# Antibody Fv designs against an MPN domain-containing protein

The target is an MPN domain-containing protein from a Verrucomicrobiota bacterium.

Target sequence: MREALGAEAVYALVVVHNHPSGDPAPSPADLEFTRKLRDGAKVVGVLLQDHVIIGVAREGRSGYYSFKEAGYL

Starting Fv, with each chain numbered sequentially: VH: QVQLQQSGPELVRPGVSVKISCKGSGYTFTDYQMHWVKQSHAESLEWIGVIYPSDGYTNYNQKFKDKATMTVDISSSTAYLELARLTSEDSAIYYCARELGDFSPFRYWGQGTLVTVSS VL: DIVMTQTPKFLLVSAGDKVTITCKASQSVGFLLTWYQQKPGQSPKLLIYYASKRYAGVPDRFTGSGYGTDFTFTISTVQAEDLAVYFCQQNYRLPYTFGGGTKVEIK

Predicted structure:
Amino acid sequence: MREALGAEAVYALVVVHNHPSGDPAPSPADLEFTRKLRDGAKVVGVLLQDHVIIGVAREGRSGYYSFKEAGYL
Amino acid sequence: QVQLQQSGPELVRPGVSVKISCKGSGYTFTDYQMHWVKQSHAESLEWIGVIYPSDGYTNYNQKFKDKATMTVDISSSTAYLELARLTSEDSAIYYCARELGDFSPFRYWGQGTLVTVSS
Amino acid sequence: DIVMTQTPKFLLVSAGDKVTITCKASQSVGFLLTWYQQKPGQSPKLLIYYASKRYAGVPDRFTGSGYGTDFTFTISTVQAEDLAVYFCQQNYRLPYTFGGGTKVEIK
């Protein structure tokens, strides 16, 4: 990973996916995926900057969920 | 084993500041966010904010942004909460807390620091 | 901010009774809802997270359920050591917010 950019280079990753239901709340699978991705990325020196789930905005619900904004990343 | 050890109780006059410490041990301090929680009454818990020890990033509950300052000292694995211009409404138990690590909330809590503001 | 409305505020029960506590969120928090127990003089203790997942070592009599805005916490057969204040907390988004607490006393 770091060899392509040198020893001081930092690789970062943002993952985006959607929920067809329109509800952007993370599923149990989303939580497990995000945790495994964060941990795996750390092992290879990559920062998981954010995971964003796209849904549909409506009253009482945002149209997206950001793990960073939620205090997890 | 993960432990969060907080500084002792504070009895202070109105108008001064106080700085509370929370020393983390048994884990890699920079791998986990540190949170602060205020307990004014037995049935009143309020989230103050979070600090990321790795880079010093903070996010404050808007209610506390003009009252609280969170900092860390990575070399001593210690988080700090400073409370400014204390009033009687700031009298409370203050906790540091750390997440479990599975995007869950607070598994590990400090023992709490009682701050008493006397007139 | 997401307001967590917790009811009831107080329960006086006999040992062996069933305790039911509810939390209602002002907007959806998915299943990112946590229950804590705080015994007198102690820090809060994690009981249940992800709405229904018991933390390791938590007795089976403690259960949680719900999704979205309506959540329920139950002690199936309350014991004397369950005297505590119980809190829900949403951990869906910042600022995290707590319910107003339920004090459970055993007569």

All structures and binding effects described here are computed predictions, not measurements.

## Heavy S104V with light F31L/Y92I

Heavy S104V with light F31L/Y92I ranks worse than the starting Fv, which remains the working design. Originally, light Phe31 lies against target Ser27, Pro28 and Leu31, while light Tyr92 touches target Ala25 and Tyr65. Heavy Ser104 has no lasting contact. Losing two rings may weaken the packing, but the variant has no reliable pose to confirm this.

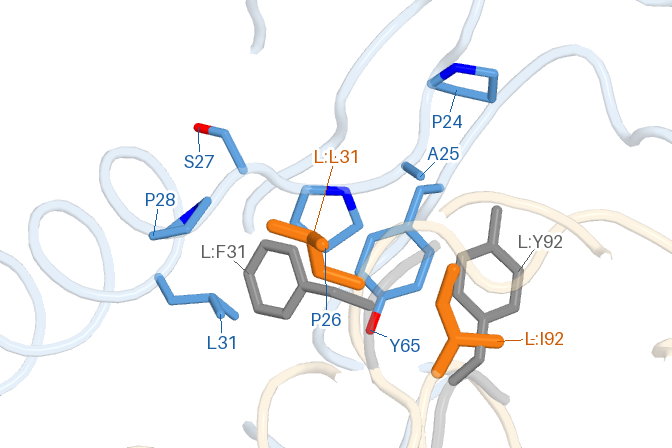
Light Y92I and F31L near target Ala25, Pro28 and Tyr65, with old side chains gray, new ones orange and target residues blue. Dashes in these pictures mark polar contacts in a single prediction; the discussion ignores those that don't recur across predictions.

## Heavy F103Y with light G30K/Y92H

Heavy F103Y with light G30K/Y92H is far inferior by the score. Heavy Phe103 normally nestles among target Leu31, Thr34, Arg35, Phe67 and Tyr72, and light Gly30 only grazes target Ala25. With these positions and light Tyr92 changed together, the model cannot place the antibody confidently, and no single substitution can be blamed.

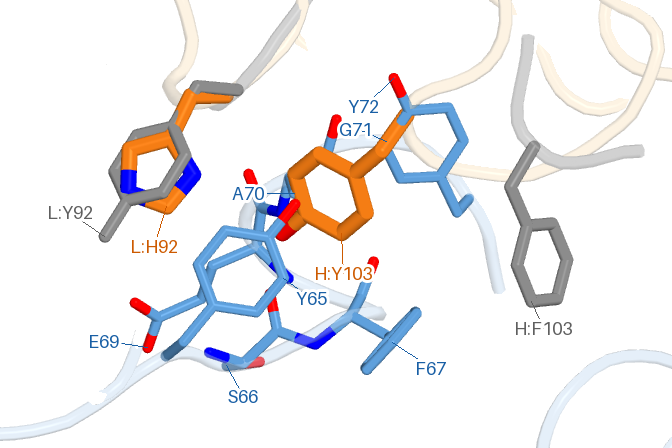
Heavy F103Y and light Y92H, laid onto the earlier pose, with target Tyr65, Phe67 and Tyr72.

## Light G30F

Light G30F alone is expected to hurt badly, and it yields no dependable pose. The glycine sits at the edge of target Ala25, so a phenyl ring may crowd the target or distort the antibody's CDR-L1 loop.

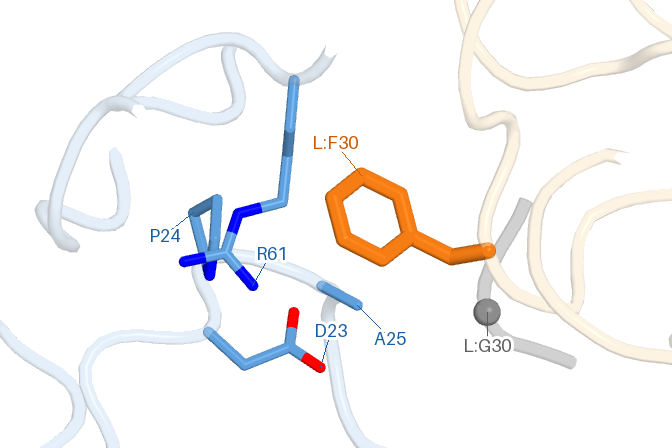
Light G30F beside target Asp23, Pro24 and Ala25.

## Heavy Y52N with light Y50I/Y92L

Heavy Y52N with light Y50I/Y92L ranks worse. Heavy Tyr52 rests on target Leu73 and hydrogen-bonds to its backbone, and the shorter asparagine keeps neither contact. Light Ile50 still touches target Leu31 and adds Pro28. Light Leu92 preserves the tyrosine's contacts and adds target Pro26. The loss at heavy 52 is thus the likeliest cause, though it is not tested separately.

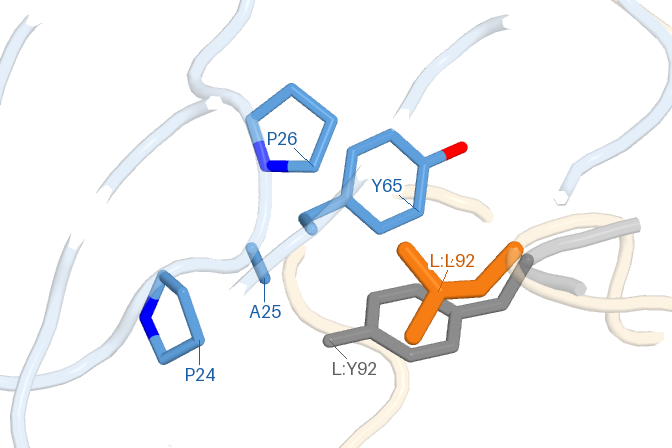
Light Y92L with target Ala25, Pro26 and Tyr65.

## Light L94K

Light L94K ranks about the same and is not kept. Leucine covers target Ala70 and Gly71, whereas lysine touches only Gly71. Light Leu32 and Asn91 each lose a contact. Heavy Asp102 gains a salt bridge to target Arg38 but also approaches the like-charged Asp39, so gains and losses may cancel.

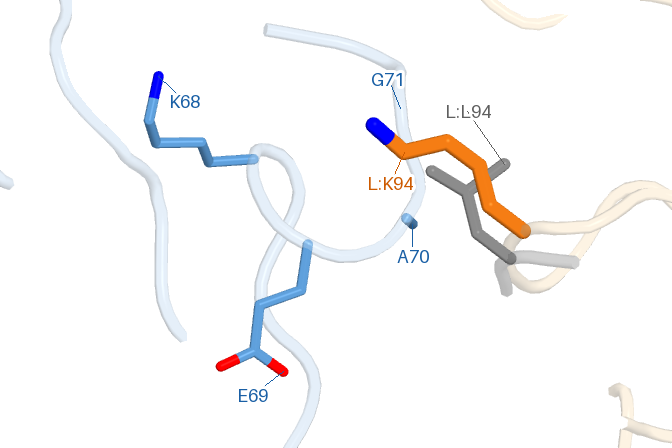
Light L94K near target Ala70 and Gly71.

## Heavy D31E/D102T/S104R

The score is essentially unchanged by heavy D31E/D102T/S104R, and the working design stands. Two salt bridges disappear, from heavy Asp31 to target Lys42 and from heavy Asp102 to target Arg35. Thr102 merely brushes Arg35, while Glu31 and Arg104 find no steady partner. These bridges appear dispensable, perhaps because water competes for their charges.

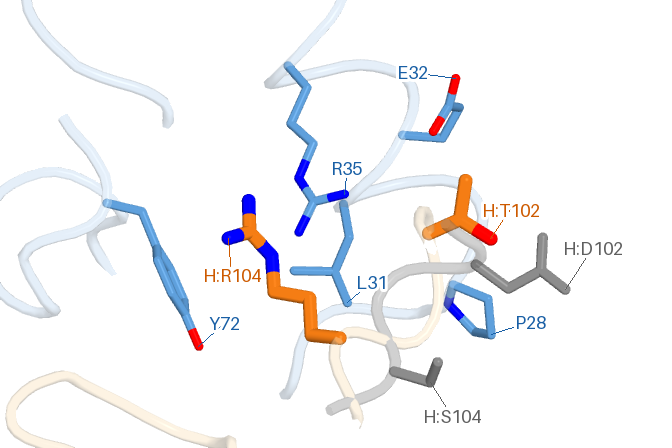
Heavy D102T and S104R near target Leu31, Glu32 and Arg35, with the old binder laid onto the new pose.

## Heavy F103D

Heavy F103D is expected to hurt. Aspartate still reaches target Leu31 and Tyr72 but gives up the ring's packing against Thr34, Arg35 and Phe67. A short, charged side chain probably fills this largely hydrophobic pocket poorly, even with an arginine nearby.

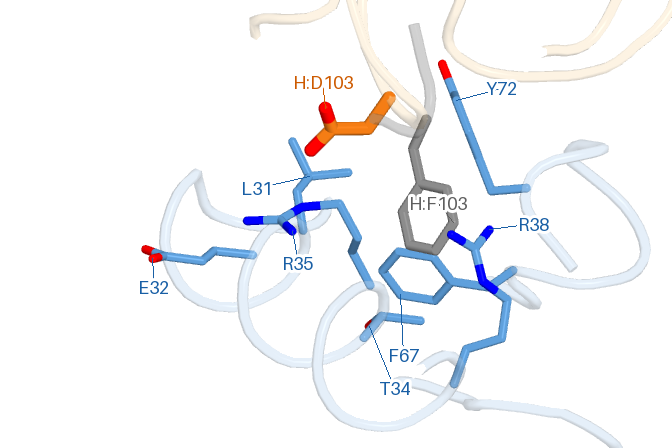
Heavy F103D among target Leu31, Thr34, Arg35, Phe67 and Tyr72.

## Light G30K/Y50W/L94I

Light G30K/Y50W/L94I ranks far worse, and its pose is uncertain. The substitutions add bulk near target Ala25 and Leu31 and move a side-chain branch beside Ala70 and Gly71. Lysine at light 30 is a suspect, since it also appears in the earlier design containing Y92H, but neither design isolates it.

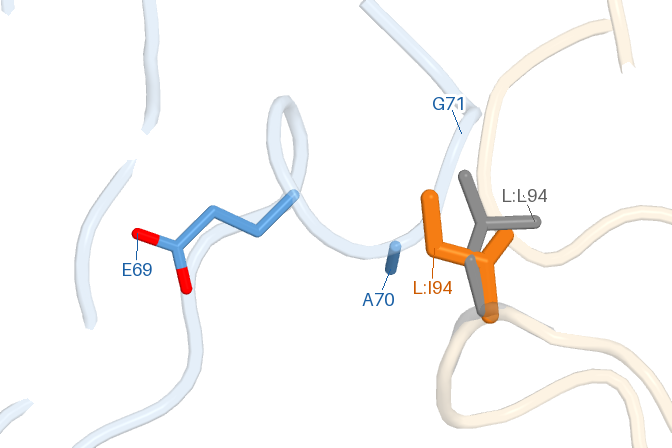
Light L94I, laid onto the earlier pose, beside target Ala70 and Gly71.

## Light Y92D

By the score, light Y92D is inferior. The main-chain hydrogen bond to target Tyr65 survives, but the packing against Ala25 and Tyr65 is gone. Neighboring contacts rearrange, with light Tyr96 gaining a hydrogen bond to target Tyr72 as light Asn91 loses one. The site seems to benefit from nonpolar surface that aspartate cannot supply.

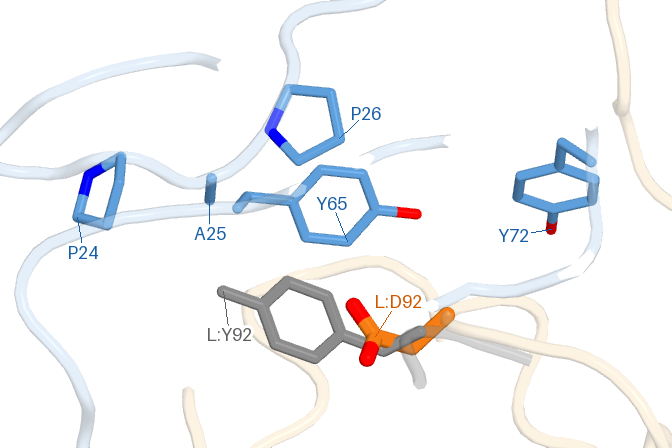
Light Y92D with target Ala25, Pro26 and Tyr65.

## Heavy S104A

Heavy S104A is expected to make no real difference and is left out. Neither serine nor alanine holds a target contact, so removing the hydroxyl presumably costs the interface little.

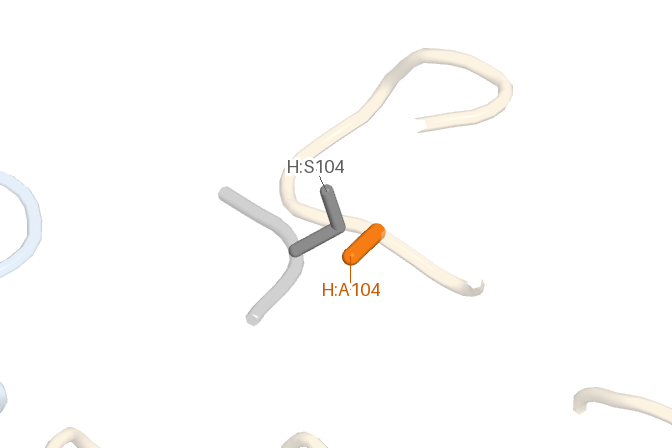
Heavy S104A, with no target residue close enough to draw.

## Light G30D

With light G30D, the design ranks far worse and has no trustworthy pose. Aspartate is much smaller than phenylalanine, so bulk alone is an unlikely explanation for both results. The spot beside target Ala25 may also disfavor charge, or the loop may accept few replacements for its glycine.

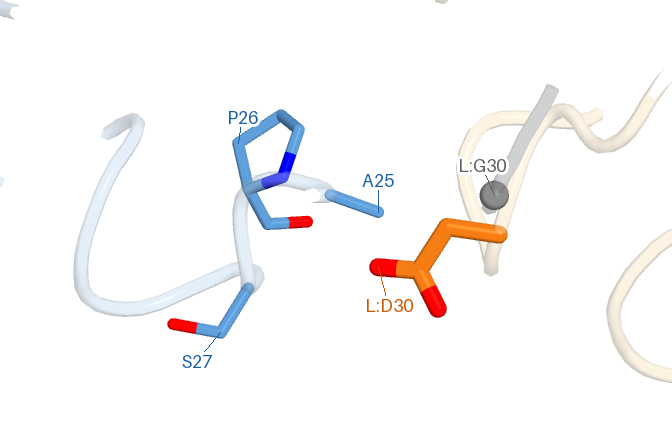
Light G30D near target Ala25, Pro26 and Ser27.

## Heavy F103Y

Heavy F103Y alone ranks better and becomes the working design. Tyrosine keeps the ring's packing against target Leu31, Thr34, Arg35, Phe67 and Tyr72. Elsewhere, heavy Asp31 gains a backbone hydrogen bond to target Arg35, and heavy Tyr52 now leans on target Arg38 and bonds to the Tyr72 backbone. Light Asn91 loses a hydrogen bond to target Tyr72, and light Leu94 stops packing on Ala70.

The added hydroxyl has no evident partner, so the gain may come from a shift in how the antibody sits. The result also points to the light substitutions as the trouble in the earlier design containing F103Y.

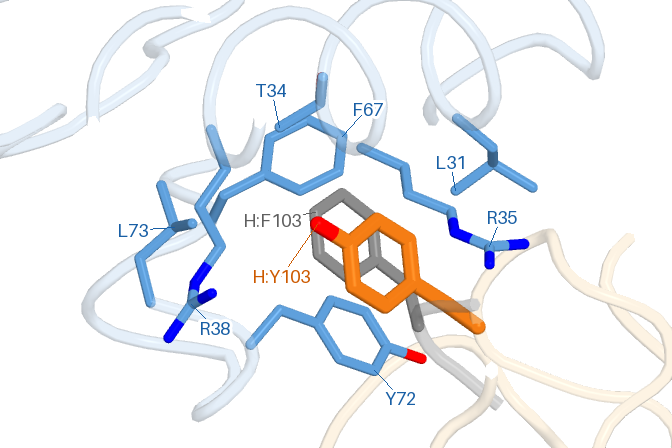
Heavy F103Y among target Leu31, Thr34, Arg35, Phe67 and Tyr72.

## Light G30T/L94R/Y96A

Light G30T/L94R/Y96A is inferior by the score to the new working design. Thr30 packs against target Ala25, and Arg94 adds a hydrogen bond to the target Gly71 backbone. However, Ala96 loses the tyrosine's packing and hydrogen bond with target Tyr72, and heavy Tyr57 and Asn59 both release Gly71. These losses near the target's C-terminus plausibly outweigh the gains.

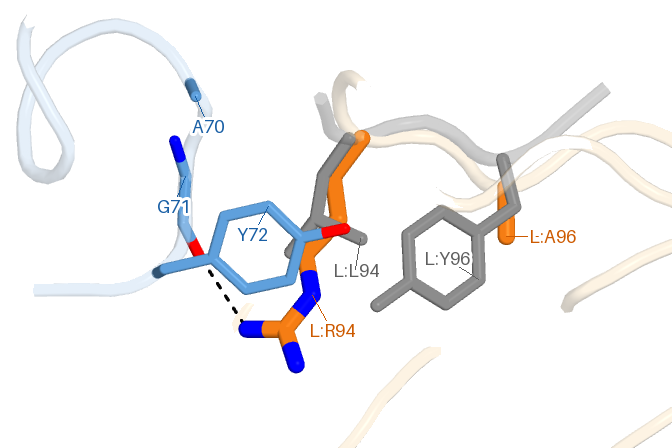
Light L94R and Y96A with target Ala70, Gly71 and Tyr72.

## Heavy R107P with light G30T/F31Y

Heavy R107P with light G30T/F31Y is expected to help, and all three substitutions join F103Y in the working design. Light Thr30 turns a glancing touch on target Ala25 into packing. Light Tyr31 keeps the ring against target Pro26 and Pro28, gives up Ser27, and adds a hydrogen bond to the Pro26 backbone. Heavy 107 has no steady contact before or after.

Heavy Gln33 also settles against target Arg35, while light Tyr67 and Tyr92 lose packing on target Asp23 and Ala25, respectively. A closer fit to the target's proline-rich loop is a reasonable explanation, but the credit cannot be divided among the substitutions.

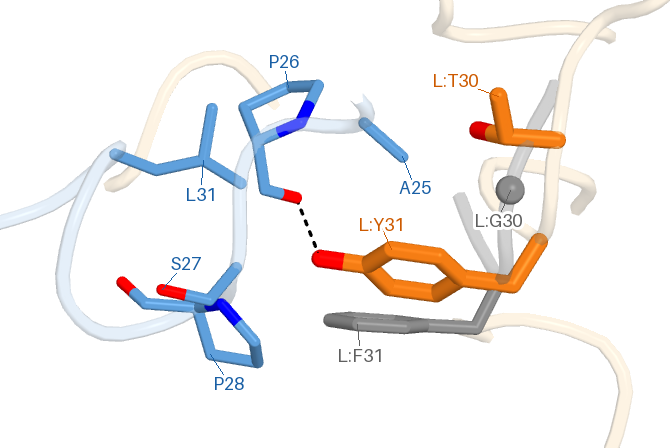
Light F31Y and G30T along target Ala25, Pro26 and Pro28.

## Light L94R

On its own, light L94R ranks worse. Arginine retains leucine's backbone bond to target Ala70 and its packing on Gly71 and Tyr72. It also bonds to the Gly71 backbone, while heavy Asn59 loses its own bond there. Arginine may simply displace an existing partner while bringing a charge that is costly to bury.

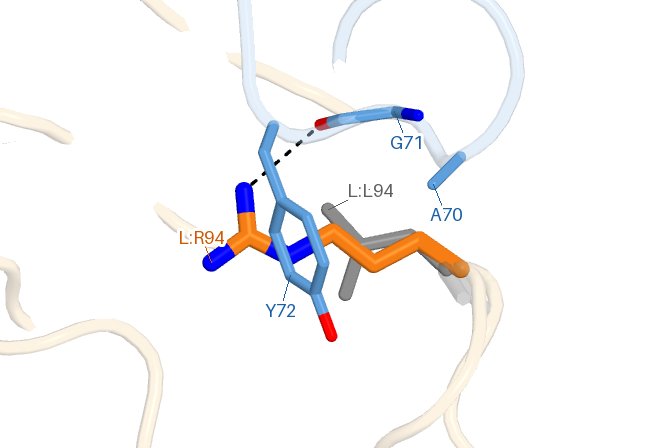
Light L94R against target Ala70, Gly71 and Tyr72.

## Heavy F106S

Heavy F106S leaves the ranking about level and is not adopted. Neither residue keeps a contact with the target, which fits the neutral result. That does not establish whether the antibody's own fold needs the ring.

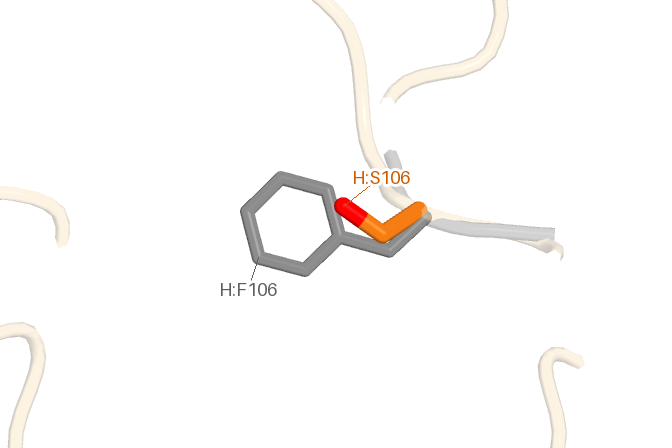
Heavy F106S, with no target residue within drawing range.

## Heavy Y32S/D102N with light L94R

Heavy Y32S/D102N with light L94R is expected to hurt. Heavy 32 only skims target Arg35 with either side chain, and heavy 102 moves its packing from target Leu31 to Glu32. Light Arg94 again bonds to the target Gly71 backbone as heavy Tyr57 and Asn59 let go. Since L94R ranks worse alone, it could account for the decline.

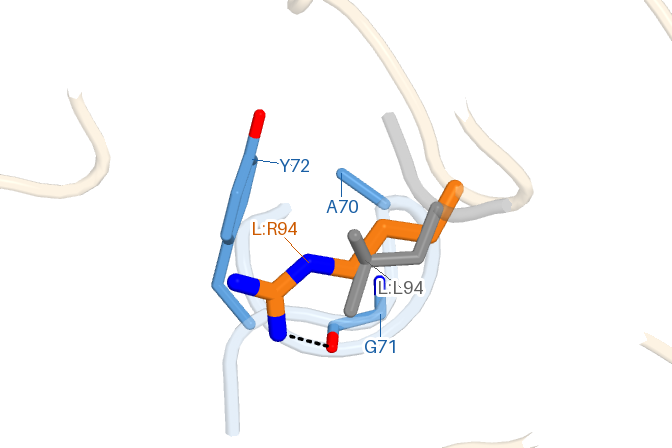
Light L94R beside target Ala70, Gly71 and Tyr72.

## The resulting design

The best design overall carries heavy F103Y/R107P and light G30T/F31Y. It ranks far better than the starting Fv, and its interface is predicted with moderate confidence.

Final sequence: VH: QVQLQQSGPELVRPGVSVKISCKGSGYTFTDYQMHWVKQSHAESLEWIGVIYPSDGYTNYNQKFKDKATMTVDISSSTAYLELARLTSEDSAIYYCARELGDYSPFPYWGQGTLVTVSS VL: DIVMTQTPKFLLVSAGDKVTITCKASQSVTYLLTWYQQKPGQSPKLLIYYASKRYAGVPDRFTGSGYGTDFTFTISTVQAEDLAVYFCQQNYRLPYTFGGGTKVEIK

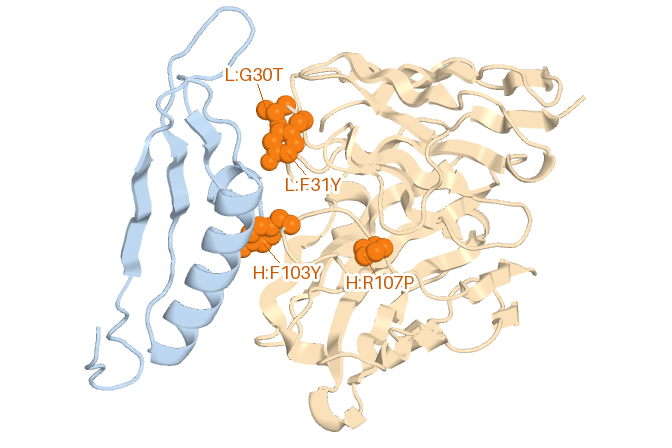
The whole final complex, with the target pale blue, the binder pale orange and side chains that differ from the start as orange spheres.

## What this target wants from a binder

The predictions favor an aromatic ring at heavy 103, preferably tyrosine, in the pocket formed by target Leu31, Thr34, Arg35, Phe67 and Tyr72. Along target Ala25 to Pro28, they favor small, neutral threonine at light 30 and tyrosine at light 31, although these are supported only together and alongside heavy Pro107.

Around target Tyr65 and the C-terminal loop, the modelled interface relies on nonpolar packing and backbone hydrogen bonds. The favored residues are tyrosines at heavy 52 and light 92 and 96, leucine at light 94, and heavy Tyr57 and Asn59 as partners for target Gly71. Heavy Asp55 pairs with target Arg38 and Lys42, and heavy Glu99 with target Arg35, but neither position is tested.

The predictions argue against aspartate at heavy 103 or light 92, arginine at light 94, and bulky or charged residues at light 30. Heavy 104 and 106 make no steady target contact and show little to gain.